Scientist: This site on the bacterial ribonuclease P protein component mixes hydrophobic side chains with arginines and acidic residues. How does a nanobody cover the greasy parts without leaving buried charges unpaired?

The target: MSTARFDRRARLLDKSDFSALFERAERSADRYFAVLARPNGLGHPRLGLAISKRSAKLAVVRNGIKRVIRESFRVRQQLLGSNDFVVLGRPGIAGTANQAYFESLEGHWRRLVKRCARS

The starting nanobody: EVQLVESGGGLVQPGGSLRLSCAASGRSLGDDEMAWYRQAPGKGRELVAGITPEDLIGYADSVKGRFTISRDNAKNTLYLQMNSLRPEDTAVYYCAAALDPSGPTDGSGEDYYPYWGQGTLVTVSS

Predicted starting complex, target first:
Amino acid sequence: MSTARFDRRARLLDKSDFSALFERAERSADRYFAVLARPNGLGHPRLGLAISKRSAKLAVVRNGIKRVIRESFRVRQQLLGSNDFVVLGRPGIAGTANQAYFESLEGHWRRLVKRCARS
Amino acid sequence: EVQLVESGGGLVQPGGSLRLSCAASGRSLGDDEMAWYRQAPGKGRELVAGITPEDLIGYADSVKGRFTISRDNAKNTLYLQMNSLRPEDTAVYYCAAALDPSGPTDGSGEDYYPYWGQGTLVTVSS
Repeated sequence: MSTARFDRRARLLDKSDFSALFERAERSADRYFAVLARPNGLGHPRLGLAISKRSAKLAVVRNGIKRVIRESFRVRQQLLGSNDFVVLGRPGIAGTANQAYFESLEGHWRRLVKRCARS
Repeated sequence: EVQLVESGGGLVQPGGSLRLSCAASGRSLGDDEMAWYRQAPGKGRELVAGITPEDLIGYADSVKGRFTISRDNAKNTLYLQMNSLRPEDTAVYYCAAALDPSGPTDGSGEDYYPYWGQGTLVTVSS
């Protein structure tokens, strides 16, 4: 049940939410992901995803990457604070073991939480 | 070597329009986050608009509804259409790119973007 649904209040769902995040975002990127984050004042984190054909050609592969991102977010949710996050897939990231994606995201979460706390 | 060259700046009356261009070379701009920044005299650089490889677009509140960012990947060029220009839009406008040629890129605000053009001056004056 929970793996088939993402909590609606934890989703960053539309363009106006992205534009507000974009203006003052803290950013962290590596070869797998670019992650943008901003304090939201809501008392809980939210997540947006952008994983397209540029990241992986096959839909099943893209869905696998999105699943890793959502799982990483879910596991860290209590530590992510009152912040919005958008995870962008870098081009050509398919063909890597899921552990590499998890390690990448963990670094991004840690760095961005610290930066958002200072801003 | 990545190079960004802005053009299209000039003198325009309030309410007028300009289109800025940023020609990129050395890499395809379609694979990177791109942004327009501006710097008014005596002020720091401020974000104007940005675009991701996935065509997620964001604008500063001061330009929403008046400015449009776009890109043409075939021409490797980023654009900023500026309508309803005001005197407070007077600034040097910069194109910036967050390219990852060698490893992780990390930062906030303008520090996130390692590559910058030389800028193009926009003057809005009656």

Colleague: We can take it mutant by mutant, comparing each with the working design, the best so far. The complexes are models and the outcomes are predictions, so nothing here is measured. Numbering runs sequentially along each chain, with no antibody scheme.

Scientist: Suppose E54V goes into CDR2. What happens to binding?

Colleague: It likely improves greatly. Binder Glu54 lies against target Ala50 and Ser52, hydrogen bonding to the serine. Valine gives up that bond but touches target Ser52 and Leu88, while binder Pro53 settles against target Pro91. I infer that this spot suits a small hydrophobe better than a carboxylate, which is costly to strip of water. This becomes the working design.

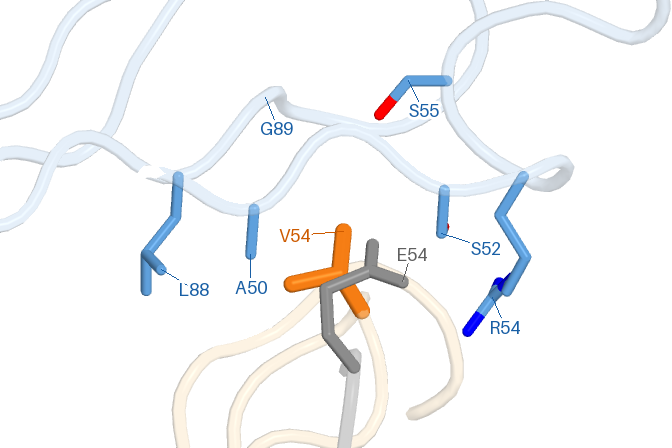
E54V, with the old side chain gray, the new one orange, and target residues including Ala50, Ser52 and Leu88 blue. Only one of the repeated predictions is pictured each time, with dashes for its possible hydrogen bonds; the discussion ignores those that don't recur across predictions.

Scientist: I only have budget for mutants that improve binding. Does S108G, in CDR3, qualify?

Colleague: It doesn't; predicted binding drops sharply. Either residue only grazes the target, but binder Asp106 loses its salt bridge to target Arg115, and binder Tyr113 its hydrogen bond to target Arg27. Glycine may make the loop too flexible to hold them in place. Serine stays.

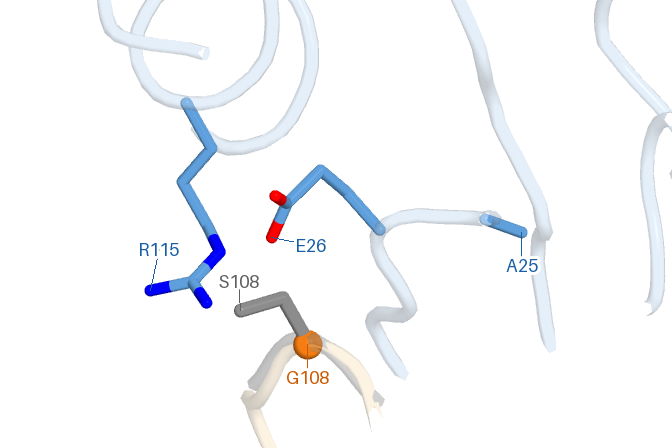
S108G beside target Ala25, Glu26 and Arg115.

Scientist: What's D31N, in CDR1, likely to do to binding?

Colleague: Likely enhance it, so it joins the working design. Binder Asp31 has a salt bridge with target Arg54; asparagine trades that for a backbone hydrogen bond with target Arg90 and still rests on target Pro91. Exposed salt bridges are often worth little, which may explain why the trade pays.

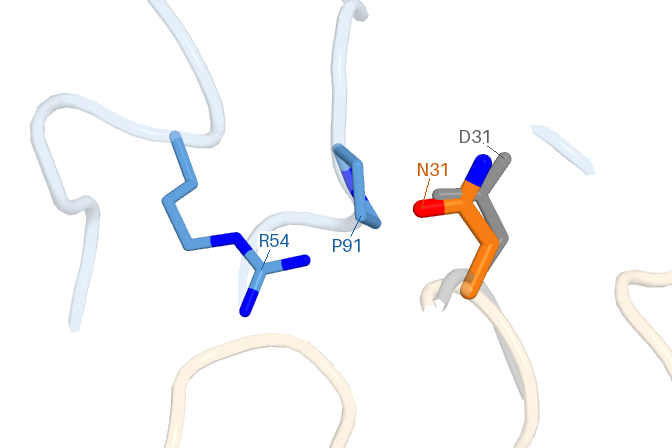
D31N with target Arg54 and Pro91.

Scientist: Could P53K, in CDR2, cost the binder some of its grip?

Colleague: Yes, the predicted grip loosens greatly, so we keep proline. Binder Pro53 sits against target Pro91 and makes a backbone hydrogen bond with target Arg54. The mutant has no reliable modelled placement, so I can only suggest that lysine's charge is unwelcome near target Arg54 and Arg90.

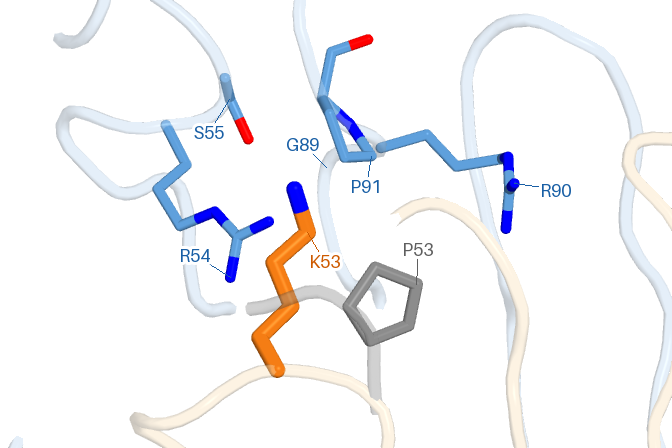
P53K laid onto the earlier design's pose, with target Arg54, Arg90 and Pro91.

Scientist: If E33F is introduced into CDR1, how does binding respond?

Colleague: It probably weakens a great deal. Binder Glu33 forms salt bridges with target Arg27 and Arg90. Phenylalanine reaches target Ala34 and Leu88 instead, but that hydrophobic contact apparently cannot replace the charge pairing. We keep glutamate.

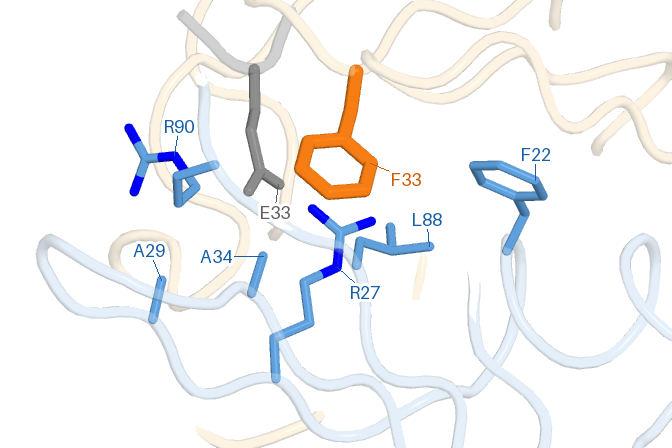
E33F among target Arg27, Ala34, Leu88 and Arg90.

Scientist: Does G58W with Y59Q, both in CDR2, earn a place in my budget?

Colleague: No, computed binding falls steeply, and neither is kept. Binder Gly58 hardly meets the target, whereas tryptophan lies against target Phe22 and Arg27. However, binder Leu47 loses contact with that phenylalanine, and the backbone hydrogen bond between binder residue 59 and target Ser19 disappears. Crowding is plausible, but I cannot assign the blame to either substitution.

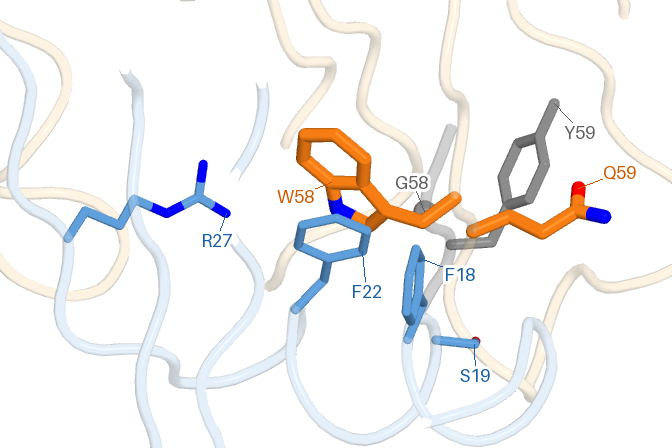
G58W and Y59Q with target Phe18, Ser19, Phe22 and Arg27.

Scientist: What should I expect from G109A in CDR3?

Colleague: Likely much weaker binding, so it is dropped. Glycine skims target Ala25, and alanine skims target Arg27. Some contacts appear elsewhere, but target Arg90 loses both its salt bridge to binder Glu33 and its contact with binder Pro101. Even a methyl group may reshape this loop.

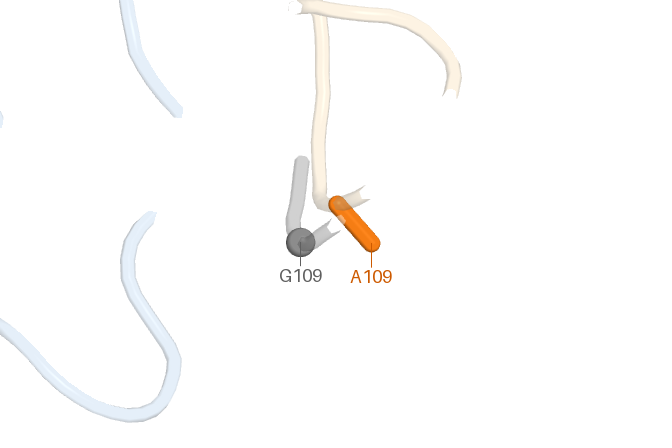
G109A, with no target residue near enough to draw.

Scientist: Could leucine at that position, G109L, loosen the grip?

Colleague: Yes, severely, by the prediction. Leucine finds no lasting target contact, and target Arg90 loses its bonds to binder Asn31 and Glu33. Both replacements fare badly, suggesting that the loop needs a backbone shape that glycine adopts most easily. Binder Gly109 stays.

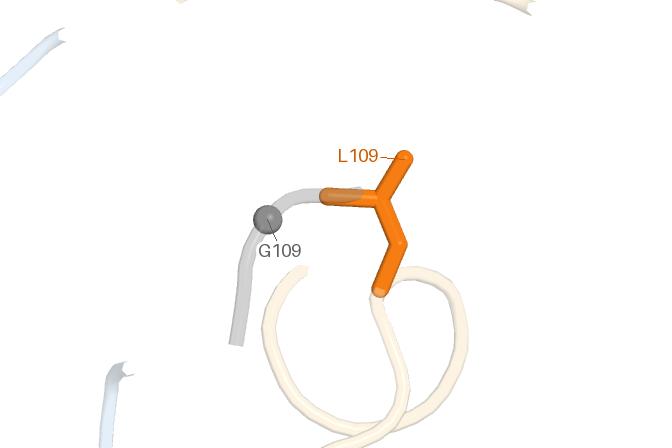
G109L, with the old binder laid onto the new pose and no target residue near enough to draw.

Scientist: Suppose we put I51M into CDR2. What happens?

Colleague: Probably little change at all. Isoleucine and methionine each just brush target Phe22, so the swap seems to offer the interface nothing new. The working design keeps isoleucine.

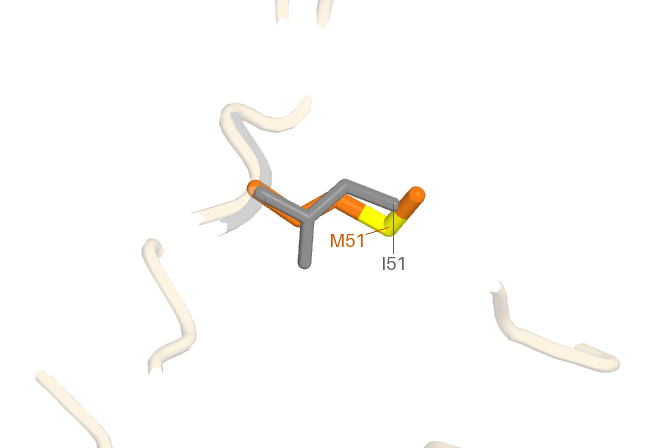
I51M, with no target residue near enough to draw.

Scientist: Is P101H with Y113L, both in CDR3, worth paying for?

Colleague: It isn't; expected binding goes far down. Binder Pro101 nestles against target Ala29, Asp30 and Arg90, and binder Tyr113 hydrogen bonds to target Arg27. Losing a rigid ring or a polar aromatic could each matter, but the mutant cannot be placed with confidence, and the effects are inseparable. Neither goes forward.

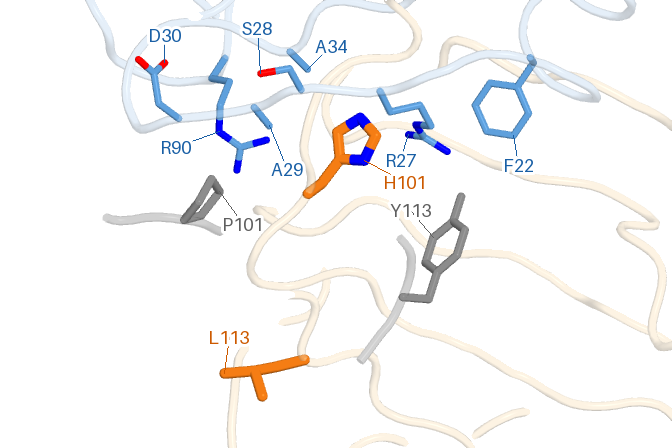
P101H and Y113L laid onto the earlier design's pose, with target Arg27, Ala29, Asp30 and Arg90.

Scientist: What are V54Q in CDR2 and Y112Q in CDR3 likely to do together?

Colleague: Likely diminish binding greatly, so both are set aside. In the working design, binder Val54 lightly touches the target around Ser52 and Gly89, and binder Tyr112 leans on target Arg27. The glutamines replace nonpolar surface with flexible amides, which may be the trouble, though there is no trustworthy complex to show it.

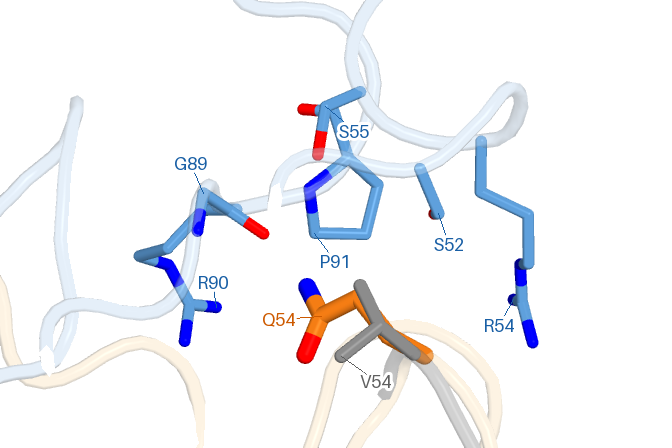
V54Q laid onto the earlier design's pose, with target Ser52, Arg54, Ser55 and Gly89.

Scientist: Might E33V in CDR1 plus D106W in CDR3 cost some grip?

Colleague: Yes, the predicted loss is large, and both acids stay. Binder Glu33 pairs with target Arg27 and Arg90, and binder Asp106 with target Arg115. No dependable arrangement emerges for the mutant, but neither replacement can form a salt bridge. That fits the E33F result, without telling us what D106W does alone.

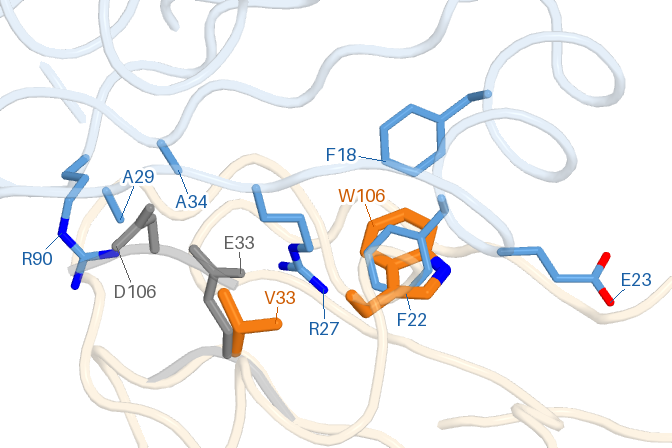
D106W and E33V laid onto the earlier design's pose, with target Phe22, Arg27 and Arg90.

Scientist: Suppose P53F in CDR2 and Y112W in CDR3 arrive together. What happens to binding?

Colleague: It likely improves, and both enter the working design. Binder Phe53 keeps proline's contacts and spreads onto target Ala34, Leu88, Gly89 and Arg90. Binder Trp112 covers target Arg27, as tyrosine does, and adds target Ala29. Broader packing seems to outweigh the loss of target Arg90's bonds to binder Asn31 and Glu33, though neither substitution can take the credit alone.

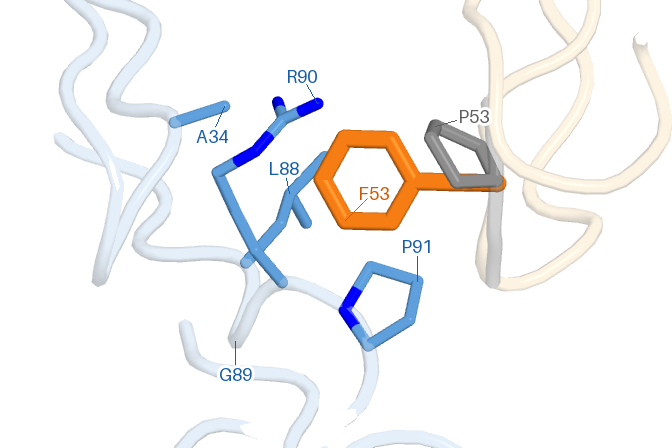
P53F with target Ala34, Leu88, Gly89, Arg90 and Pro91.

Scientist: Does D32N, in CDR1, qualify for my budget?

Colleague: It doesn't; predicted binding is flat. Neither aspartate nor asparagine holds a steady contact with the target, so this charge appears to matter little. Aspartate remains.

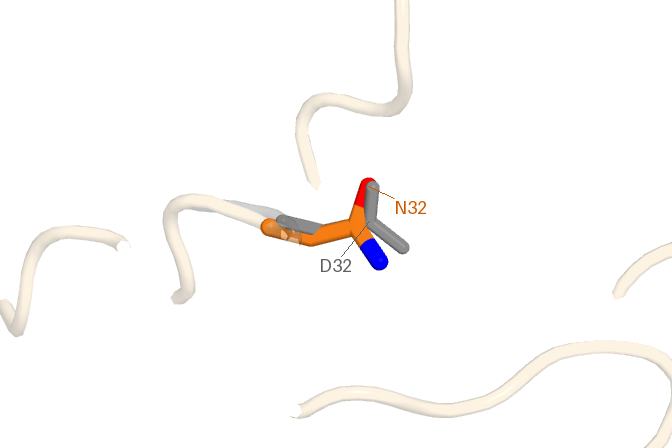
D32N, with no target residue near enough to draw.

Scientist: What's the likely effect of G30S in CDR1 with P104V in CDR3?

Colleague: Likely next to nothing, so neither is adopted. Binder Ser30 keeps glycine's backbone hydrogen bond with target Arg54, which needs no particular side chain. Binder Val104 touches target Arg111 where proline touches target Asp30, perhaps an even exchange.

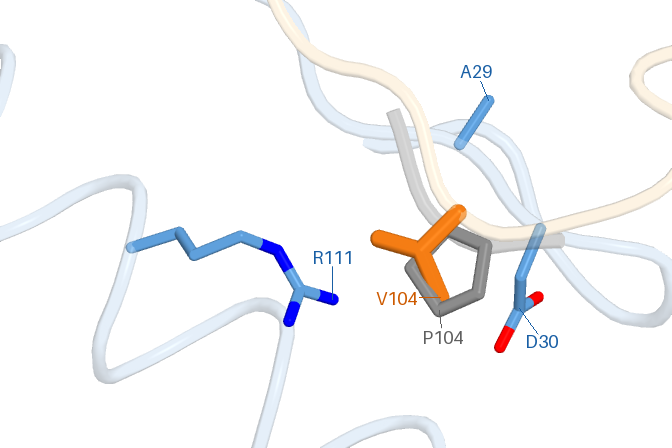
P104V with target Ala29, Asp30 and Arg111.

Scientist: Could D106E, in CDR3, weaken the hold?

Colleague: No, the modelled hold stays about the same. Glutamate loses aspartate's contact with target Ser28 but still meets target Arg111 and pairs with target Arg115. Charge seems to matter more than length here. With no gain, aspartate stays.

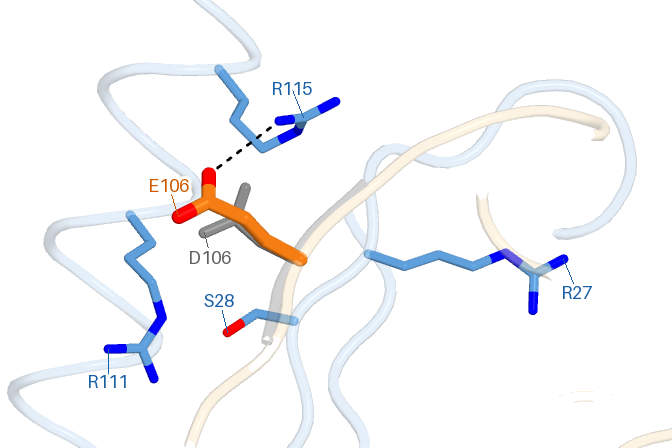
D106E with target Ser28, Arg111 and Arg115.

Scientist: Which design comes out best overall?

Colleague: The one carrying D31N, P53F, E54V and Y112W. It is predicted to bind far better than the start, with a confidently modelled interface.

Its sequence: EVQLVESGGGLVQPGGSLRLSCAASGRSLGNDEMAWYRQAPGKGRELVAGITFVDLIGYADSVKGRFTISRDNAKNTLYLQMNSLRPEDTAVYYCAAALDPSGPTDGSGEDWYPYWGQGTLVTVSS

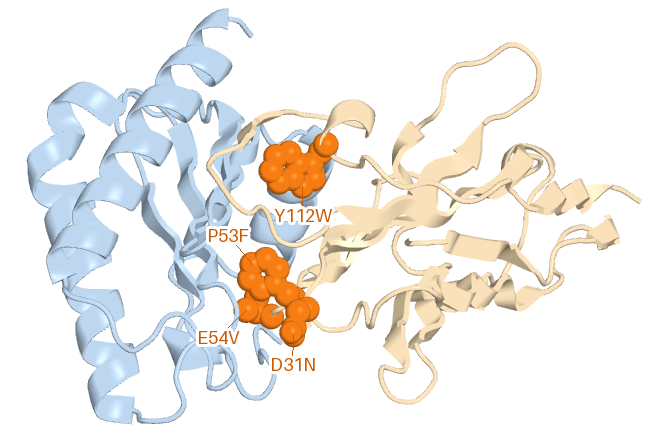
The whole final complex, with the target pale blue, the binder pale orange, and side chains that differ from the start as orange spheres.

Scientist: So what does this target want from a binder?

Colleague: The predictions favor hydrophobic CDR2 side chains over target Ala34, Leu88 and Pro91: a compact valine at binder position 54, and phenylalanine at 53, accompanied in CDR3 by Trp112 over target Arg27 and Ala29. Binder Leu47, Thr52 and Leu56 cover the patch formed by target Phe18 and Phe22.

They also favor acids at binder positions 33 and 106, facing target Arg27 and Arg115, with binder Asp100 pairing with target Arg90. Not every salt bridge is worth keeping, since neutral asparagine is preferred at binder position 31.

Binder Thr105 and Gly107 bond backbone to backbone with a target strand, and the predictions favor preserving their loop neighbors Ser108 and Gly109, however little those touch. They argue against lysine at binder position 53, against trading Glu33 for a hydrophobe, and against new packing that displaces the contacts around binder Leu47 and Tyr59.